Tuning a nanobody against a DUF3775 domain-containing protein

The starting design is a nanobody (VHH) modelled with all three CDR loops against its target, a DUF3775 domain-containing protein. Every structure and outcome here is computed rather than measured.

Target sequence: MLDISTYKIAQIILMARELDRAEGELRGFLENLTEEEAVSLVAVMWIGRDTFGPDELEDAKQTAREEASSPTADYLLGTPHLSDHLENGLDALGLSASDDEDDLVRGG

Starting design: QVQLVETGGGLVQPGGSLRLSCTASGFTFKHFDMNWVRQAPGKGLEWLSGITGVGGDTSYADSVKGRFTISRDNAKNTLYLQMNSLQPDDTAVYFCARISLYYISDDRPEFDYWGQGTQVTVSS

The predicted pose of the binder on its target:
Amino acid sequence: MLDISTYKIAQIILMARELDRAEGELRGFLENLTEEEAVSLVAVMWIGRDTFGPDELEDAKQTAREEASSPTADYLLGTPHLSDHLENGLDALGLSASDDEDDLVRGG
Amino acid sequence: QVQLVETGGGLVQPGGSLRLSCTASGFTFKHFDMNWVRQAPGKGLEWLSGITGVGGDTSYADSVKGRFTISRDNAKNTLYLQMNSLQPDDTAVYFCARISLYYISDDRPEFDYWGQGTQVTVSS
């Protein structure tokens, strides 16, 4: 089960697409996540990057808890193609951020 | 406790073959990309080959392409390097290395655990 809303993931995706403008905003957003939100976010990214299968979400979350060696914000901001990985991860889990992204763009 | 143990090194004549093994424990092997790296006497580390955890995609340094084959058996938690057509300049300590899942990948992977290495000596 994801401990982060797809709405928060959508906000992260939109900021990650505009890193030349939004890096500080995204860093602050990531730093304010709870531990379990951060773990879920990393797990979604790993599923989208094909490091874990979509049926391995709980294994991916536990691995993120055990293998963390740097702050989540530093790790994710240094990850190339972060927005693509997150979208692909949601798709693989049978979820979507597209409606949330559209709502944020139209007027939040 | 993460452990990586290399075996299969030894003395071989030029043109010969060896198969190295690396047995992994203390982590879920199939989720991690694995690599072979060597260090010749008096030289720095040289990356040789990598294989992804999922999909089993392989890559090779130009110096070993066509002669070395990386493979893995996730059921046995074992990484392999088949080395053919060995030459004296292949003499080195060979290490199996695990890529950190928390690496920042826009430059080069960070290896977080290494084995103790196995010596390969190619000499007539």

Numbering is sequential along each chain, and residues belong to the binder unless marked as the target's. In CDR1, K30 forms a salt bridge with target E56, H31 rests on target F52, and F32 on target E67. In CDR2, V54 meets target D50 and T51. In CDR3, L101 and Y102 lie against target W46 and I104 against target G78, while R98 pairs with target E67, which also sits near the like-charged binder D112.

1. Problem: What do the CDR1 substitutions H31W and F32Q do? Solution: Predicted binding is reduced. The original rings lie against target F52 and E67, and the mutant has no reliable placement. Either the bulkier tryptophan or the loss of the phenyl ring could be responsible. The starting design remains the running best.

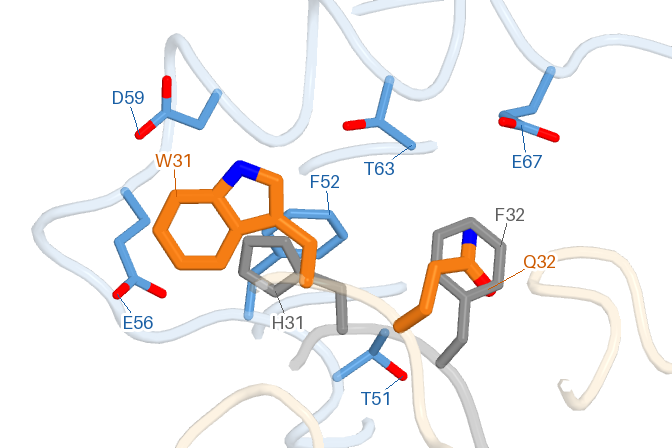
H31W and F32Q near target F52, E56 and E67, with old side chains gray, new ones orange and target residues blue. These views use one predicted model apiece and draw its polar contacts as dashes; the discussion ignores those that don't recur across predictions.

2. Problem: How does F32Y fare alongside I99V in CDR3? Solution: Predicted binding is improved, and both substitutions enter the running best. Where phenylalanine only leans on target E67, tyrosine hydrogen-bonds to it, and H31 gains a hydrogen bond to target E56. Position 99 makes no lasting contact either way, so the hydroxyl meeting a carboxylate is a plausible cause, though it is not tested alone.

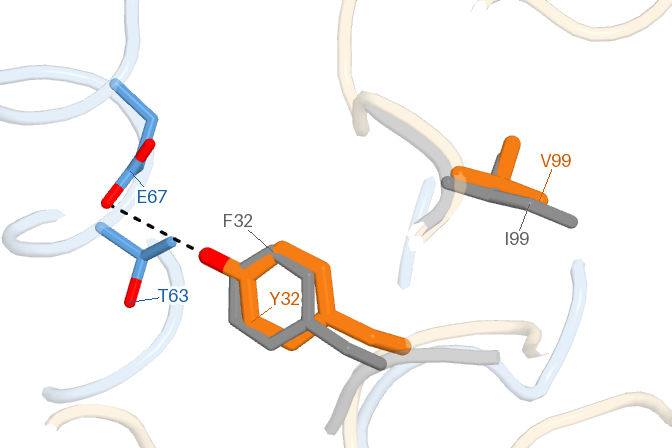
F32Y and I99V with target T63 and E67.

3. Problem: What follows from Y102D in CDR3? Solution: Predicted binding is greatly reduced. The tyrosine nestles among target W46, A64, E67, A68 and Y75 and hydrogen-bonds to the backbone of target A64. With aspartate, no convincing complex emerges. A negative charge probably suits neither the aromatic surroundings nor the neighbouring glutamate.

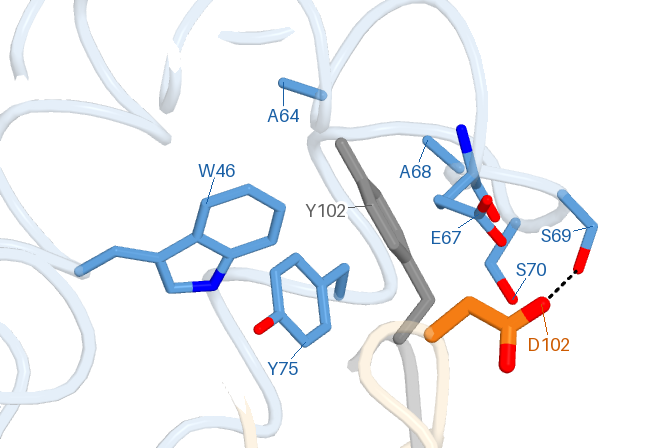
Y102D among target W46, A64, E67 and Y75.

4. Problem: And if S100D accompanies Y102D? Solution: Again predicted binding is sharply reduced. S100 only grazes target S69, and the mutant cannot be placed with confidence. Since Y102D does comparable harm alone, we learn little about position 100.

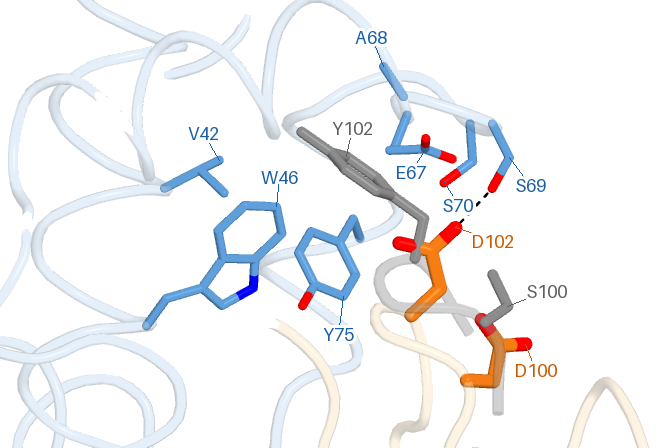
S100D and Y102D with target W46, E67, S69 and Y75.

5. Problem: What about H31S with Y102T? Solution: Predicted binding is essentially unchanged, and neither is kept. S31 trades the hydrogen bond to target E56 for one to the backbone of target T51. T102 still touches target W46, E67 and Y75, and replaces the bond to target A64 with bonds to target E67, S69 and S70. T28 and L101 also gain packing. These new contacts may offset the missing rings.

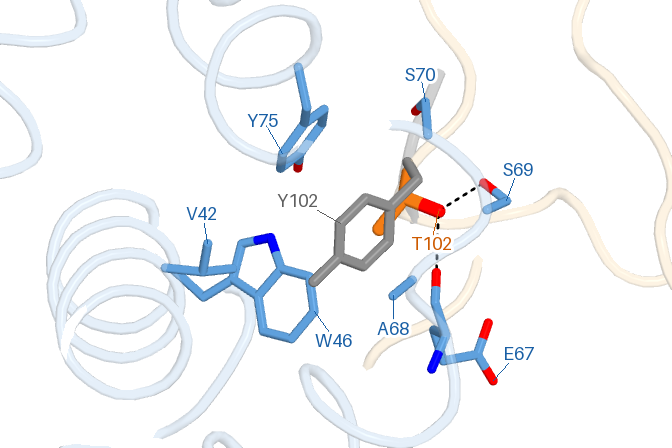
Y102T beside target W46, E67, S69 and S70.

6. Problem: What does V54T do in CDR2? Solution: It improves predicted binding and joins the running best. Valine simply rests against target D50. Threonine, similar in shape but bearing a hydroxyl, hydrogen-bonds to both the side chain and backbone of that aspartate and also touches target F52. This acidic loop appears to favor a polar partner.

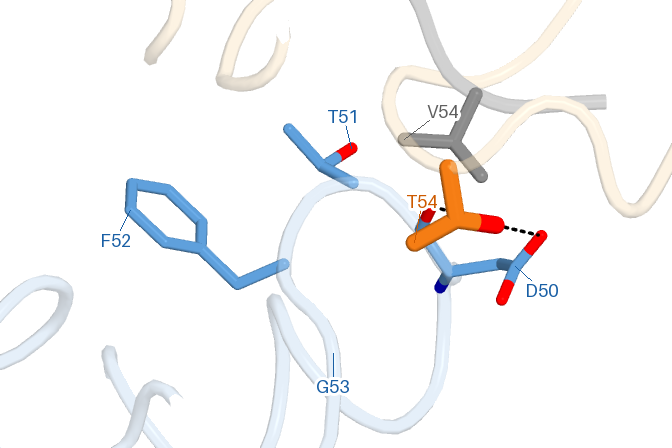
V54T next to target D50, T51 and F52.

7. Problem: How does the design respond to Y103I in CDR3? Solution: Predicted binding is reduced. Tyrosine lies against target R49, whereas isoleucine only brushes target Y75, and Y102 loses its hydrogen bond to the backbone of target A64. These contacts alone do not establish the cause, as a beta-branched residue might also alter the loop's shape.

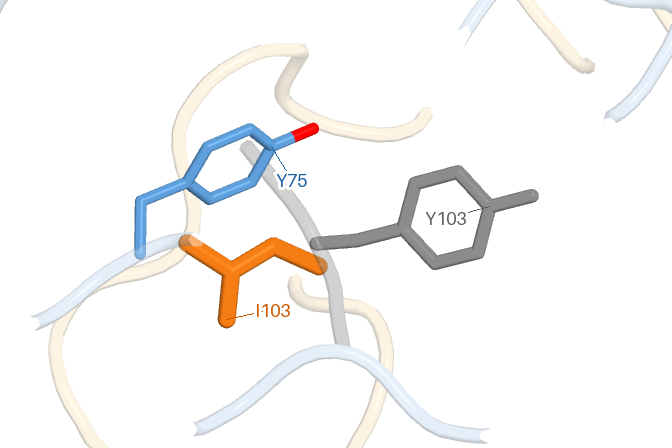
Y103I near target Y75, with the old binder laid onto the new pose.

8. Problem: What happens with D33R in CDR1 plus Y102W? Solution: The pair reduces predicted binding. Arginine gives up the hydrogen bond from D33 to target T51 and finds no stable partner. Tryptophan reaches target V42 and shifts the hydrogen bond from the backbone of target A64 to that of target E67, while L101 loses its bond to target Y75. The wider packing may not repay these losses, but the two effects cannot be separated.

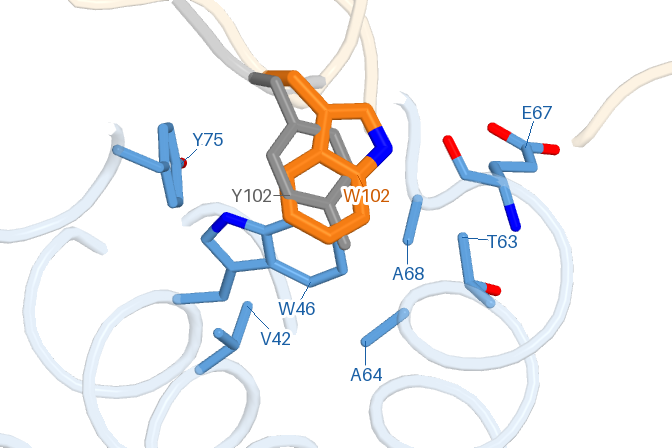
Y102W among target V42, W46, E67 and Y75.

9. Problem: What comes of T52K, G53K and L101K together? Solution: Predicted binding is severely reduced. Beforehand, T52 hydrogen-bonds to target D50, G53 skims the same loop, and L101 sits against target W46 and E67. Afterwards there is no dependable pose. Although the surface is acidic, long charged side chains may not fit these sites, especially the hydrophobic one.

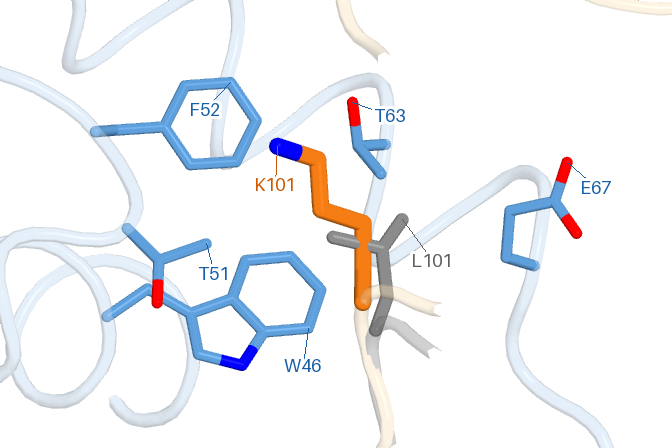
L101K with target W46, F52 and E67.

10. Problem: Where do H31Y and Y103W take us? Solution: To strongly reduced predicted binding. H31 touches target F52 and D59 and hydrogen-bonds to target E56, while Y103 meets target R49. The mutant finds no trustworthy arrangement, perhaps because one or both larger rings crowd the interface.

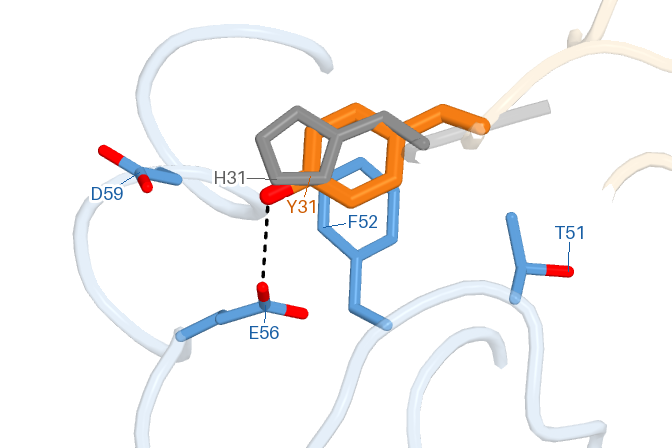
H31Y near target F52, E56 and D59.

11. Problem: What does T52K do alone? Solution: Predicted binding is reduced. Threonine's hydrogen bond and packing with target D50 vanish, and lysine forms no salt bridge in their place. H31 gains contact with target T51, while D106 leaves target P80. An opposite charge nearby does not guarantee a pairing, and lysine may simply fit this spot poorly.

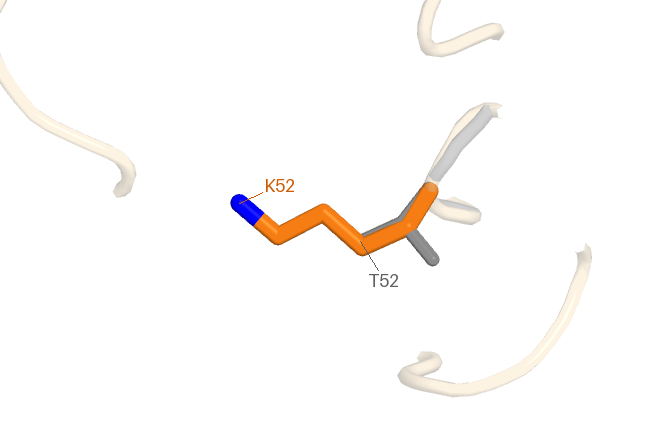
T52K with the old binder laid onto the new pose and no target residue close enough to draw.

12. Problem: How about H31D with T52V? Solution: This mutant's predicted binding is greatly reduced. The original residues hydrogen-bond to target E56 and D50 respectively, and no credible complex remains to inspect. Aspartate may repel the glutamate, and valine lacks threonine's hydroxyl, so either could contribute.

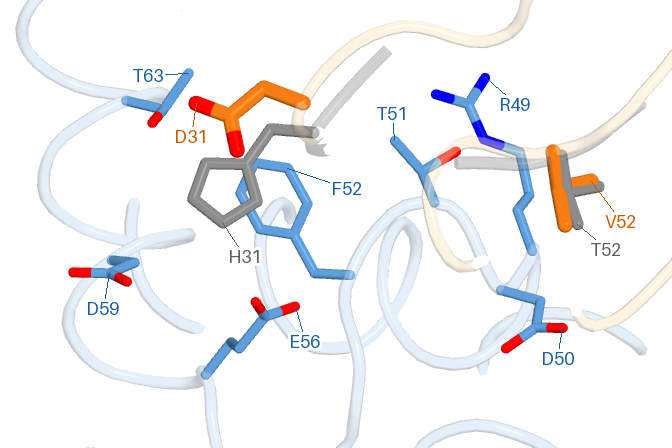
H31D and T52V with target D50, F52, E56 and D59.

13. Problem: What is the effect of G53A, G55Y and L101F? Solution: Predicted binding is reduced by a wide margin. Both glycines lie at the edge of target D50, and the leucine meets target W46. The mutant's placement is uncertain. Every substitution adds bulk, so crowding is plausible, but we cannot say where.

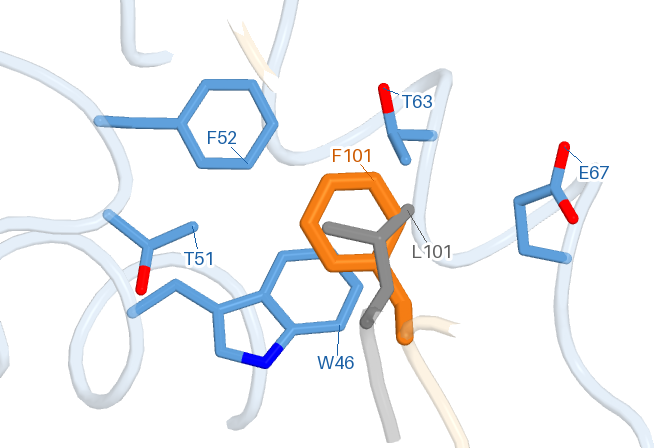
L101F beside target W46, F52 and T63.

14. Problem: What if the only substitution is L101M? Solution: Predicted binding is reduced. Methionine keeps contact with target W46 and reaches target F52 and T63, but the packing against target E67 and the backbone hydrogen bonds to target R49 and Y75 disappear. Leucine's branched shape may seat the loop so that its backbone can make those bonds.

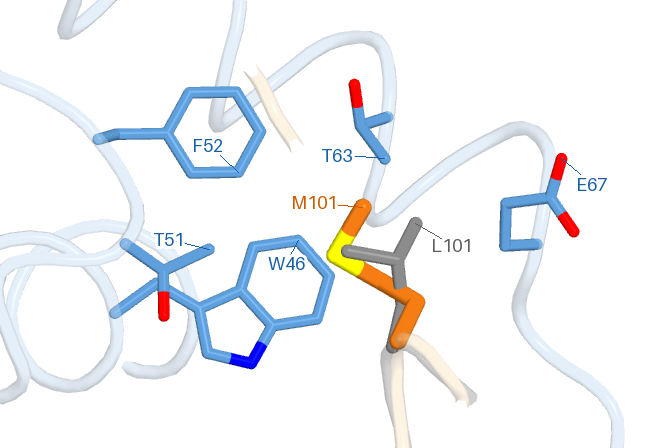
L101M with target W46, F52, T63 and E67.

15. Problem: How does G53E fare with I104V? Solution: Predicted binding is heavily reduced. G53 lightly touches target D50 and T51, and I104 rests on target G78. The mutant yields no reliable pose. A glutamate beside the target's aspartate could cause repulsion or crowding, though the shorter valine may also matter.

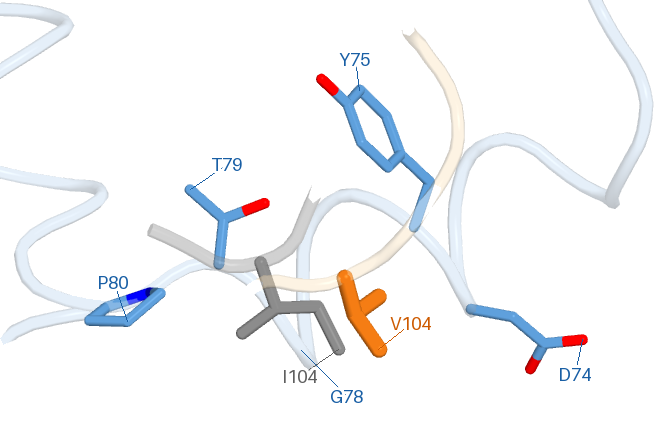
I104V near target Y75, G78 and P80.

16. Problem: What do Y103N, D106P and F111Y do to CDR3? Solution: They leave predicted binding about the same and are not carried forward. Position 103 exchanges target R49 for a faint touch on target Y75, position 106 leaves target P80, and position 111 has no stable contact before or after. Y102 also loses its bond to target A64. These contacts seem dispensable, unless something unseen compensates.

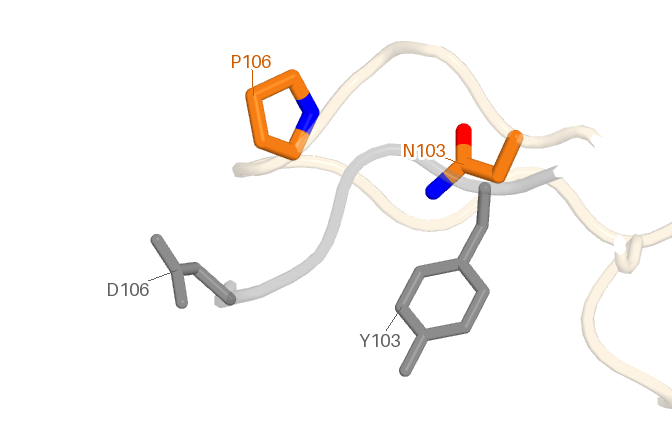
D106P and Y103N with the old binder laid onto the new pose and no target residue within drawing range.

17. Problem: What results from T52Q with S105Y? Solution: Predicted binding is effectively unchanged, so the running best stands. Glutamine loses contact with target D50, while tyrosine settles against target P80, which serine hardly reaches. I104 gains target D74, but Y102 loses its bond to target A64 and D106 its contact with target P80. Gains and losses may cancel.

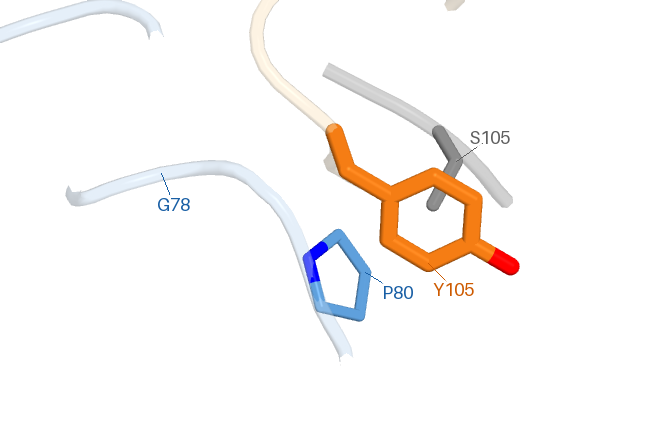
S105Y near target G78 and P80, with the old binder laid onto the new pose.

18. Problem: What about G55H, Y103S and I104T? Solution: Predicted binding is improved, and all three pass into the running best. Histidine hydrogen-bonds to target D50, which glycine scarcely touches. Y32 regains its packing and hydrogen bond with target E67, absent from the previous running best's model, and L101 gains target F52. Together these may outweigh the packing lost by positions 103, 104 and 106 on target R49, G78 and P80, though no single substitution can take the credit.

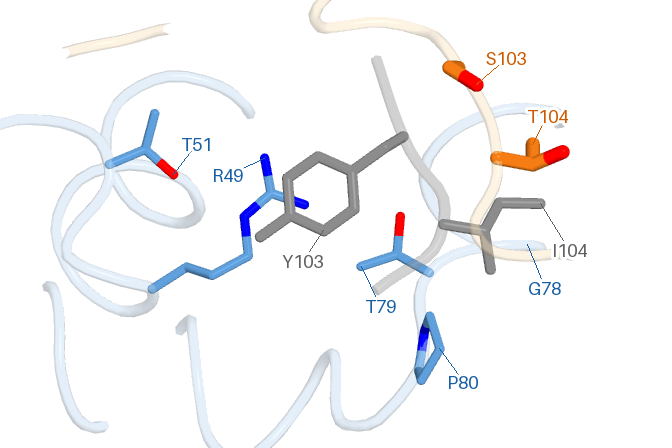
Y103S and I104T with target R49, G78 and P80.

19. Problem: How does the design respond to S105D and F111Y? Solution: With improved predicted binding, so this mutant becomes the running best. Neither CDR3 position holds a lasting contact with the target before or after, and the contacts do not explain the gain.

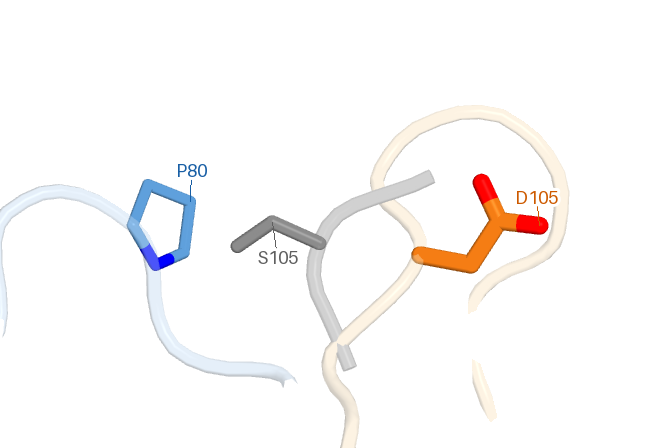
S105D with target P80.

The best design overall is mutant 19, which carries F32Y, V54T, G55H, I99V, Y103S, I104T, S105D and F111Y. Its predicted binding is greatly improved over the start, and its interface is modelled with confidence. In this model T104 rests against target Y75 and G78 and T54 against target D50, but the hydrogen bonds seen earlier from T54 and H55 are not evident, so those bonds remain tentative.

Final design: QVQLVETGGGLVQPGGSLRLSCTASGFTFKHYDMNWVRQAPGKGLEWLSGITGTHGDTSYADSVKGRFTISRDNAKNTLYLQMNSLQPDDTAVYFCARVSLYSTDDDRPEYDYWGQGTQVTVSS

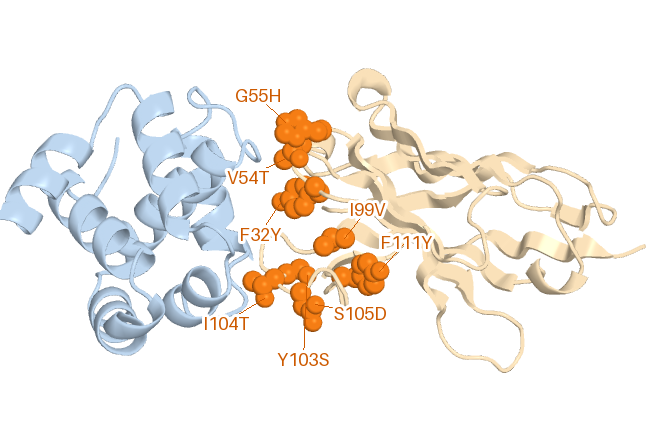
The final complex, with the target pale blue, the binder pale orange and side chains that differ from the start as orange spheres.

What, then, does this target want? The predictions favor uncharged packing around target W46, F52 and Y75. Leucine is the best residue tried at binder position 101, where its side chain packs and its backbone hydrogen-bonds. Tyrosine suits position 102, although threonine is tolerated alongside H31S.

Around that core, the predictions favor well-fitted partners for the target's acids: K30 and H31 for target E56, Y32 and R98 for target E67, and modest polar residues at 52, 54 and 55 for target D50. Positions 103 to 106 accept several changes in combination, though Y103I alone reduces predicted binding.

The predictions argue against aspartate at 102, lysine at 52 and methionine at 101. Mutants that replace binder G53, or put a larger ring or an acid at 31, also have reduced predicted binding, but those substitutions always come with others, so they are cautions rather than rules.